The target was a thioredoxin domain-containing protein from fungi of the group Dikarya. Its site combined helices, loops and a little strand, with acidic and basic side chains among nonpolar ones.

Target sequence: MPIRTLETPDIATLTSAPEEYLIFYSSVVDGKMWCPDCRDVEGRVNAAFAGAKQPSALIVFVGDRPTWKSPDNKYRKAPFNIRGVPTLLKLKDGKEVGRLVEGEILSSKLDELISGQ

Starting nanobody (VHH): EVQLVESGGGVVQPGGSLRLSCAASGFISSAFDMYWYRQAAGIERELIASIDLDGSTDYADSVKGRFTISRDNSENTMYLQMNSLRAEDTGLYYCVKGRFGFIPPEPDDEFAHWGQGTLVTVSS

Here is the predicted structure of the unmutated complex.
């Protein structure tokens, strides 16, 4: 089953989302996510979350590179304080309890985070 | 392997000038956002200048008008020209390679590649 995705959603949408995980990706430009690091983690993320028995996750596309690099980008501010893509957040009761960035998503840290370690 | 080697630091009188160099290897520096940070003793690292991959520059208010960041793509080297130096400019100066999808690192961010630093001392 594909993971639910939203393009540049409002912060209120994200804070009320029922998913246990938020995954911030670069948006698709010219047929592919503009950040190669997001493309590198896509397979691992799909393996971890794309299934009926997997933990729930929401993919958030943050905009094209100029929109993302703007100092006014809403995802860079509270409550999420995203500093780069890809970033994976674990939420519990709507509150961040874990964060992995870039290559950490490919590592055993993702397995540890999912298991509650 | 990504490496960043800063050079050009030294002792200079107030009002003087220095040019710092950051020699990059293991990547093409013009394809990335690059930064200069500085750290005075007992203080967190401060972002002072940035140059993005399209050549646009930005500066901290404390150095704007006195410092200029630049790149020489043929030498894979970034520079910081520091003019009108003041005692408060004393510190260890680091060049930093940005990550393609990331904003400038916070002082405690371990995800960026940092050089070893070059010391600038401004004293009379």
């Amino acid at each position: 089953m594909p993971i639910r995705t939203l393009e540049t959603p409002d912060i209120a949408t994200l804070t009320s989302a029922p998913e246990e995980y938020l995954i911030f990706y670069s948006s698709v430009v010219d047929g592919k996510m503009w950040c190669p690091d997001c493309r590198d983690v896509e397979g691992r993320v799909n393996a971890a979350f794309a299934g009926a028995k997997q933990p729930s996750a929401l993919i958030v596309f943050v905009g094209d590179r100029p929109t993302w690099k703007s100092p006014d980008n809403k995802y860079r501010k509270a409550p999420f304080n995203i500093r780069g893509v890809p970033t994976l957040l674990k939420l519990k009761d709507g509150k961040e309890v874990g964060r992995l960035v870039e290559g950490e998503i490919l590592s055993s840290k993702l397995d540890e985070l999912i298991s509650g370690q | 392997e990504v490496q960043l080697v800063e050079s050009g630091g030294g002792v200079v009188q107030p009002g003087g000038s220095l040019r710092l160099s950051c020699a990059a290897s293991g990547f093409i520096s013009s394809a990335f956002d690059m930064y200069w940070y500085r750290q005075a003793a007992g203080i967190e690292r401060e972002l002072i200048a940035s140059i993005d991959l399209d050549g646009s520059t930005d500066y901290a208010d404390s150095v704007k008008g006195r410092f200029t960041i630049s790149r020489d793509n043929s030498e894979n080297t970034m520079y910081l020209q520091m003019n009108s130096l003041r005692a408060e400019d004393t510190g260890l100066y680091y060049c930093v390679k940005g990550r393609f999808g990331f904003i400038p690192p916070e002082p405690d961010d371990e995800f960026a590649h940092w050089g070893q630093g070059t010391l600038v001392t401004v004293s009379s």

All structures and effects described here came from computation, and none was measured experimentally. Residues are numbered sequentially along each chain, without an antibody numbering scheme.

The starting nanobody relied mainly on CDR3, whose residues 99 to 103 lay against target residues including Pro36, Trp68, Arg83 and Glu102. Binder Asp33 in CDR1 and Leu53 in CDR2 both reached target Arg65.

The first variant combined Phe100Pro, Ile103Leu and Glu106Pro in CDR3, and the modelled interaction got weaker. Phe100 had rested against target Trp34, Cys35, Pro36 and Arg65, while Ile103 and Glu106 both touched target Arg83. The variant could not be placed reliably, so its new contacts were unknown.

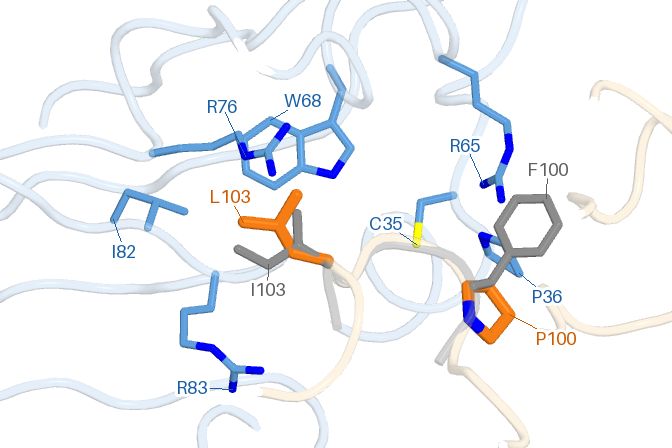
Phe100Pro and Ile103Leu, with old side chains in gray, new ones in orange, and target residues including Pro36, Trp68 and Arg83 in blue. In every panel, a dashed line is a polar contact in that particular model; the description keeps to bonds found in a majority of the models.

Asp33Asn, Tyr35Phe and Phe100Trp, also made on the starting design, were strongly disfavored by the calculation. In CDR1, Asp33 had formed salt bridges with target Arg65 and Lys69, and Tyr35 had grazed that lysine. No dependable structure emerged, but neutral asparagine cannot form salt bridges, and tryptophan may have crowded the space at position 100.

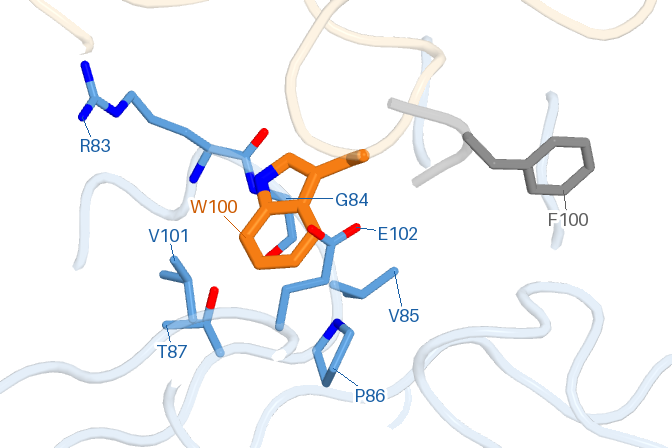
Phe100Trp, overlaid on the earlier design's pose, with target Arg83, Val85 and Glu102.

With Phe100Ala, Gly101Val and Ile103Gln, the modelled interface deteriorated sharply. The backbone of Gly101 had hydrogen-bonded to target Trp68 and Val85, and Ile103 had lain against target Trp68, Arg76 and Arg83. The new arrangement was uncertain; branched valine may have distorted the loop while the other mutations removed nonpolar surface.

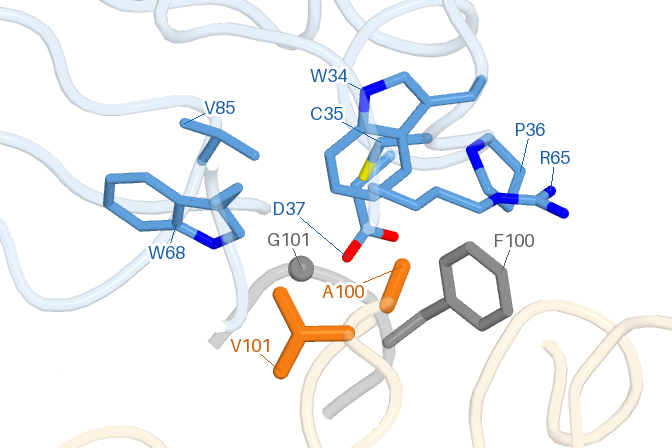
Phe100Ala and Gly101Val with target Trp34, Pro36, Trp68 and Val85.

Leu53Phe, Phe102Gly and Asp109Pro together weakened the modelled interaction. In CDR3, Phe102 had covered target Arg83, Gly84, Val101 and Glu102, and Asp109 had paired with that arginine. Losing both a ring and a charge was a plausible cause, though there was no trustworthy structure to check.

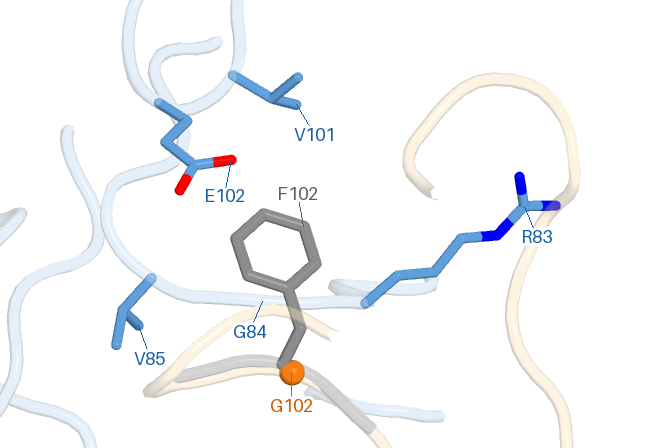
Phe102Gly with target Arg83, Gly84, Val101 and Glu102.

The next variant carried Asp33Glu, Arg99Asn and Gly101Tyr, and the calculation disfavored it. Its position on the target was unresolved. Asparagine could not keep the salt bridge from Arg99 to target Glu102, and tyrosine may have been too large where glycine had brought the backbone close to target Val85.

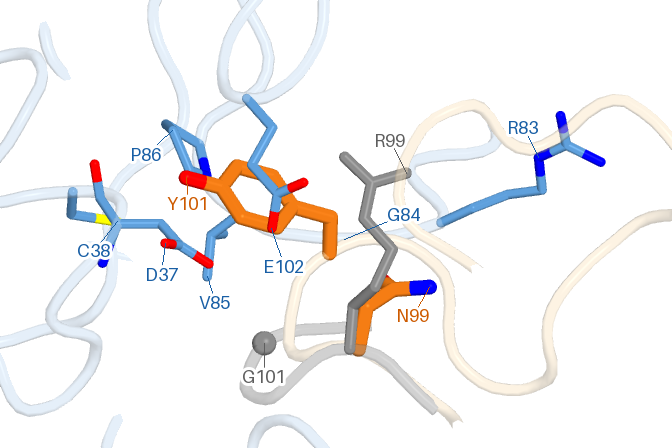
Gly101Tyr and Arg99Asn, overlaid on the earlier design's pose, with target Asp37, Val85 and Glu102.

When Phe102Gly, Ile103Leu and Glu106Pro were combined, the modelled interface deteriorated. All three original residues had contacted target Arg83, Ile103 also through a hydrogen bond between backbones. Packing around that arginine may have suffered, but the new contacts could not be established.

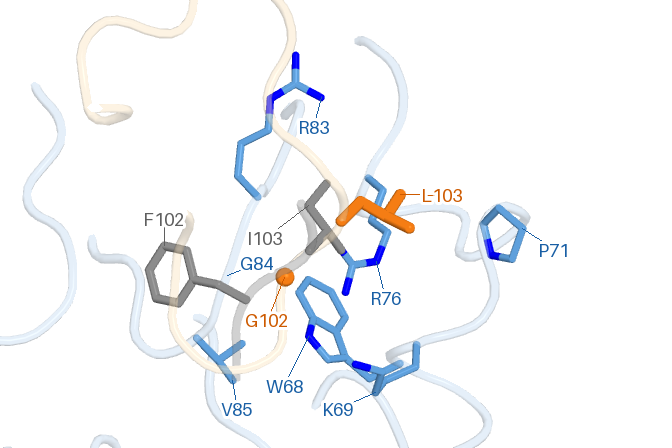
Ile103Leu and Phe102Gly with target Trp68, Arg76, Arg83 and Gly84.

Arg99Tyr, Phe100Gln and Ile103Tyr gave a weaker modelled interaction. They removed the positive charge facing target Glu102, put a polar amide where a ring had met target Pro36, and enlarged the side chain by target Trp68. Without a settled structure, the cause remained open.

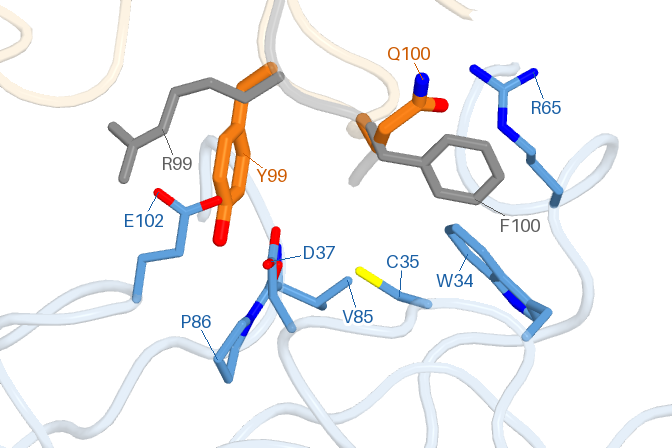
Phe100Gln and Arg99Tyr, overlaid on the earlier design's pose, with target Trp34, Asp37 and Glu102.

With Leu53Phe, Phe100Pro and Phe102Tyr, the modelled interaction became much stronger, and this variant replaced the starting nanobody as the best design so far. Leu53 had leaned on target Arg65, whereas Phe53 reached target Pro36. Pro100 only brushed target Cys35, Pro36, Asp37 and Val85. Tyr102 kept the backbone hydrogen bond to target Lys69 and most of the old ring's packing, and binder Asp54 gained a salt bridge with target Arg65.

The new CDR2 ring may have taken over packing from Phe100 while proline stiffened CDR3. Leu53Phe and Phe100Pro had each appeared in a disfavored variant, a reminder that a group's outcome says little about any one member.

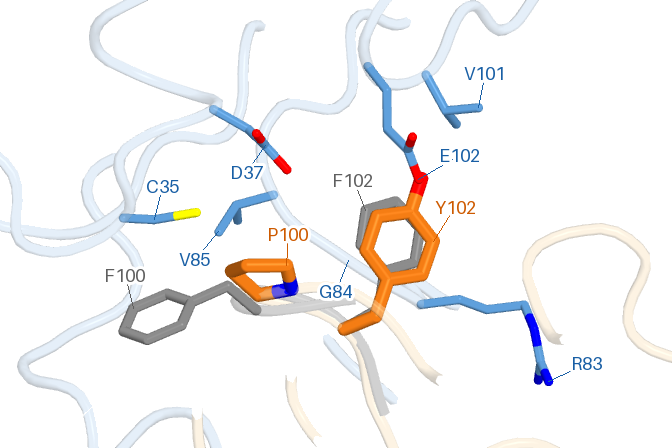
Phe102Tyr and Phe100Pro with target Cys35, Asp37, Arg83 and Glu102.

Ala31Arg, Asp52Glu and Ile103Leu were added to that design, and the modelled interface improved greatly. In CDR1, Ala31 had made no lasting contact, but Arg31 lay against target Pro36 and formed salt bridges with target Asp37 and Asp40. In CDR2, Asp52 had paired with target Arg65 and Lys69, while Glu52 kept only the bridge to the arginine. Leu103 retained target Arg76 but traded target Trp68 and Arg83 for Lys69 and Pro71. The backbone of binder Pro100 also gained a hydrogen bond to target Lys69.

A long, positive side chain reaching an acidic patch was an appealing explanation, although Arg31 was not tested alone. All three mutations were carried forward into the best design so far.

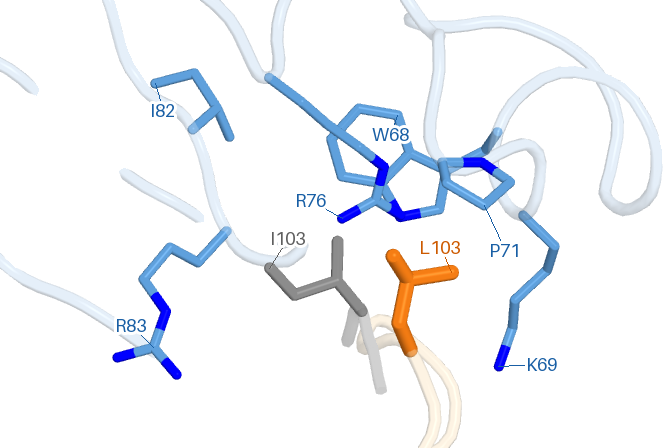
Ile103Leu with target Trp68, Lys69, Pro71, Arg76 and Arg83.

Arg31Leu, Glu52Asp and Asp109Glu made the modelled interaction much weaker. Leu31 found no stable partner, whereas Asp52 and Glu109 preserved the bridges to target Arg65 and Arg83, respectively. Binder Arg99 lost a bridge it had acquired to target Asp37, and binder Pro100 and Leu103 lost their contacts with target Lys69. Binder Asp33 and Leu103 regained earlier contacts, which apparently could not make up for leaving the acidic patch unpaired.

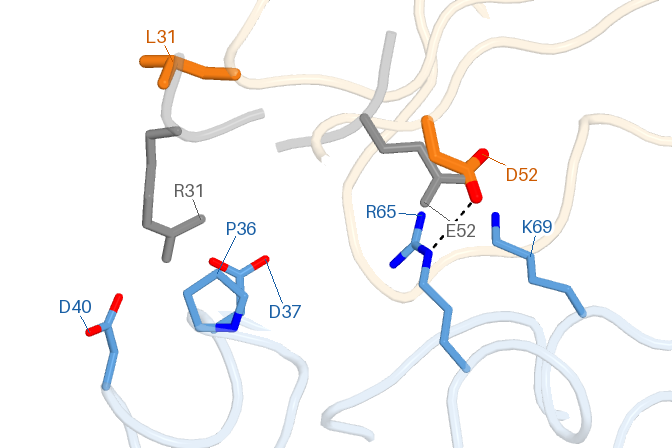
Arg31Leu and Glu52Asp with target Asp37, Asp40, Arg65 and Lys69.

Phe53Leu, Pro100Leu and Gly101Ser were heavily disfavored by the calculation. In the best design so far, Phe53 nestled against target Trp34, Pro36 and Arg65, and Pro100 also met target Pro36. The variant had no reliable placement. Leucine offered less surface than the ring, and replacing the proline and glycine may have changed the shape of CDR3.

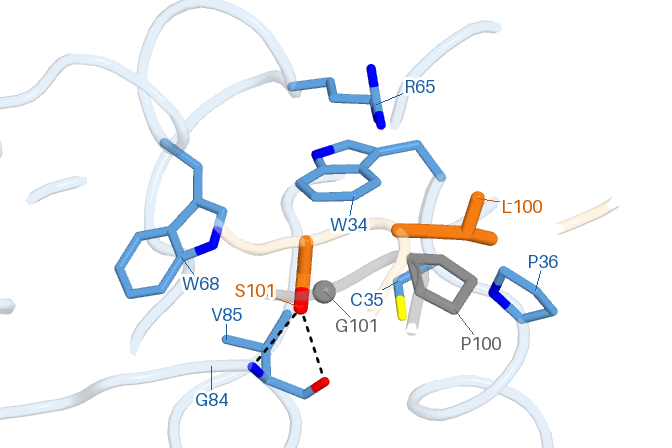
Gly101Ser and Pro100Leu with target Pro36, Trp68 and Val85.

After Arg31Phe, Phe53Leu and Asp109Glu, the modelled interface deteriorated severely. The new contacts were uncertain, but phenylalanine at position 31 had no charge to offer target Asp37 and Asp40, and shrinking residue 53 probably reduced the packing around target Trp34 and Pro36.

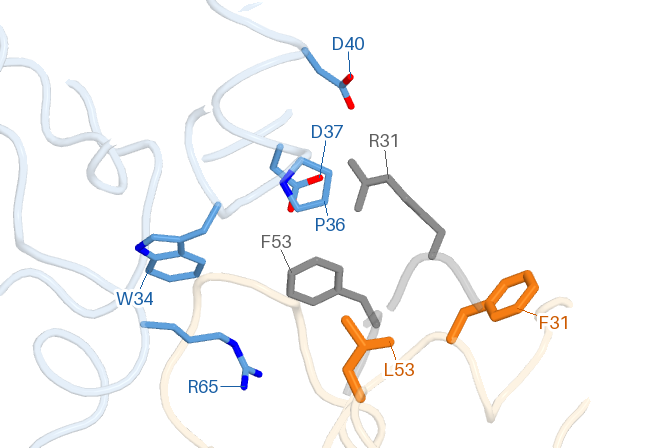
Phe53Leu and Arg31Phe with target Trp34, Pro36, Asp37 and Asp40.

Combining Arg31Ser, Arg99Leu and Leu103Ile left the modelled interaction far weaker. Ser31 made no persistent contact, and Leu99 still touched target Glu102 but lacked arginine's bridges to it and to target Asp37. Ile103 recovered its backbone hydrogen bond to target Arg83 while leaving target Lys69 and Pro71. The result suggested that the target's acidic residues needed charged partners, for which packing was a poor substitute.

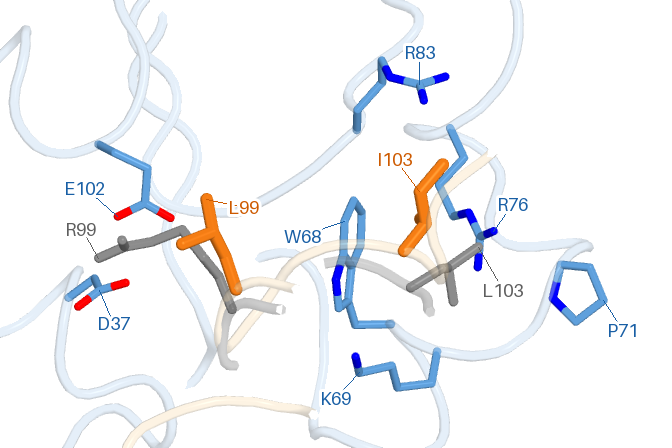
Leu103Ile and Arg99Leu with target Asp37, Arg76, Arg83 and Glu102.

Tyr102Gly, Pro105Asp and Asp109Pro, all in CDR3, were disfavored by the calculation. Gly102 kept the backbone hydrogen bond to target Lys69 but lost the ring's packing, and Pro109 only skimmed target Arg83. Asp105 formed a salt bridge with target Arg76, where proline had had no regular partner, and binder Glu52 gained one with target Lys69. However, binder Arg31 came away from target Pro36, Asp37 and Asp40, so changes in one loop seemed to unsettle another.

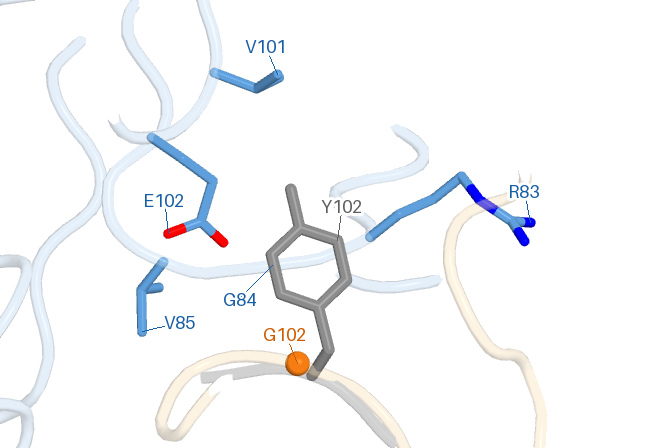
Tyr102Gly with target Arg83, Gly84 and Glu102.

Asp33Tyr, Arg99Asn and Asp109Thr caused a large deterioration of the modelled interface. Each removed a charge that had been paired: Asp33 with target Lys69, Arg99 with target Asp37 and Glu102, and Asp109 with target Arg83. Those losses were a likely cause, although the variant's structure stayed unresolved.

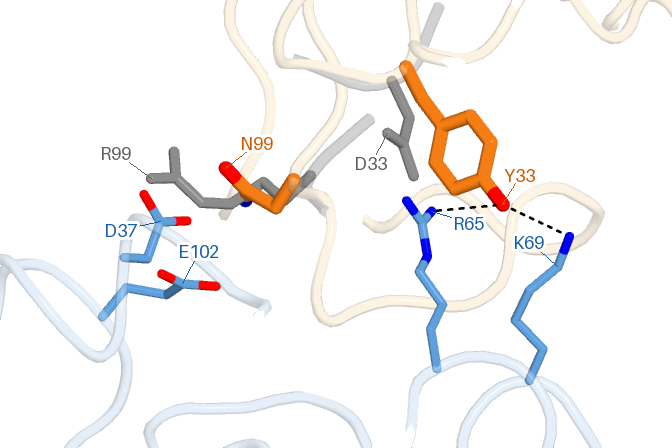
Arg99Asn and Asp33Tyr with target Asp37, Arg65, Lys69 and Glu102.

With Phe53Gln, Asp54Tyr and Gly101Trp, the modelled interaction got much weaker. CDR2 lost both its ring against target Trp34 and Pro36 and a charge facing target Arg65. No convincing placement was found, and tryptophan may have blocked the backbone's approach to target Trp68 and Val85.

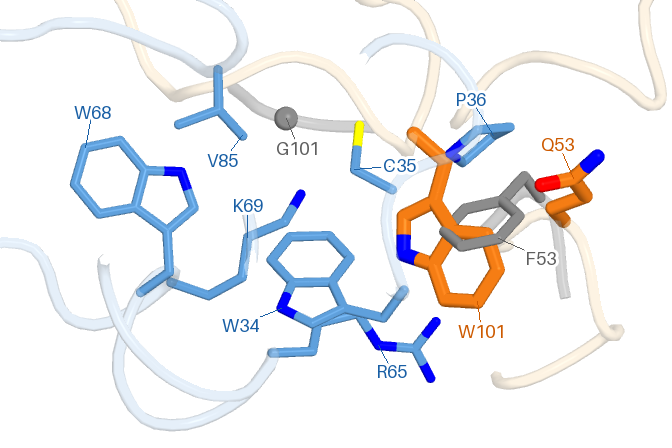
Gly101Trp and Phe53Gln, overlaid on the earlier design's pose, with target Trp34, Arg65, Trp68 and Val85.

Phe53Leu, Pro100Phe and Tyr102Phe restored three starting residues, and the calculation strongly disfavored the result. Phe53 and Pro100 had shared target Pro36, while Tyr102 lay over target Arg83, Gly84 and Glu102. The new contacts could not be assigned, but the trio evidently still mattered as a group after positions 31, 52 and 103 had changed.

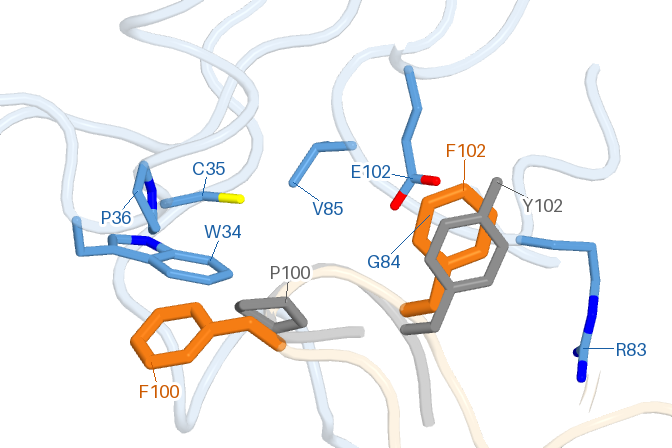
Tyr102Phe and Pro100Phe with target Trp34, Pro36, Arg83 and Glu102.

The best design overall carried Ala31Arg, Asp52Glu, Leu53Phe, Phe100Pro, Phe102Tyr and Ile103Leu. Its interface was predicted with confidence, and its modelled interaction was much stronger than that of the starting nanobody.

Final sequence: EVQLVESGGGVVQPGGSLRLSCAASGFISSRFDMYWYRQAAGIERELIASIEFDGSTDYADSVKGRFTISRDNSENTMYLQMNSLRAEDTGLYYCVKGRPGYLPPEPDDEFAHWGQGTLVTVSS

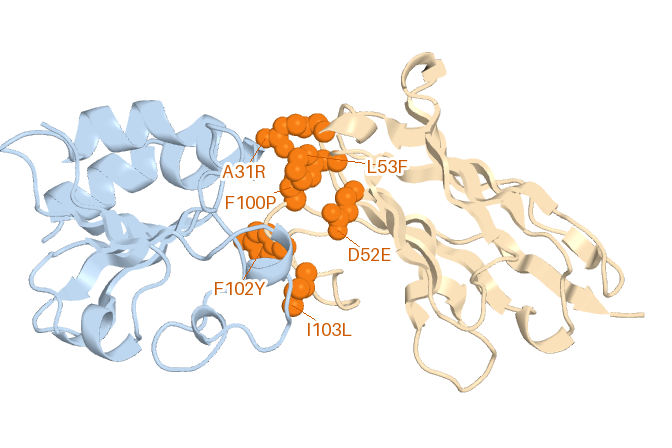
The whole final complex, with the target in pale blue, the binder in pale orange, and side chains that differ from the start as orange spheres.

The predictions favored a binder that matched both kinds of charge on this target. Arginines at binder positions 31 and 99 served target Asp37, Asp40 and Glu102, while acidic residues at 33, 52, 54 and 109 served target Arg65, Lys69 and Arg83. For packing, the favored combination placed Phe53 and Pro100 around target Pro36, an aromatic Tyr102 over target Arg83 and Gly84, and an aliphatic Leu103 by target Pro71 and Arg76. Binder Gly101 supplied backbone hydrogen bonds to target Trp68 and Val85.

The predictions argued against neutralizing the paired charges, removing the ring at 102, replacing Phe53 once it was in place, or giving position 101 a side chain. Because every variant changed several residues at once, these preferences were better supported as combinations than as rules for single positions.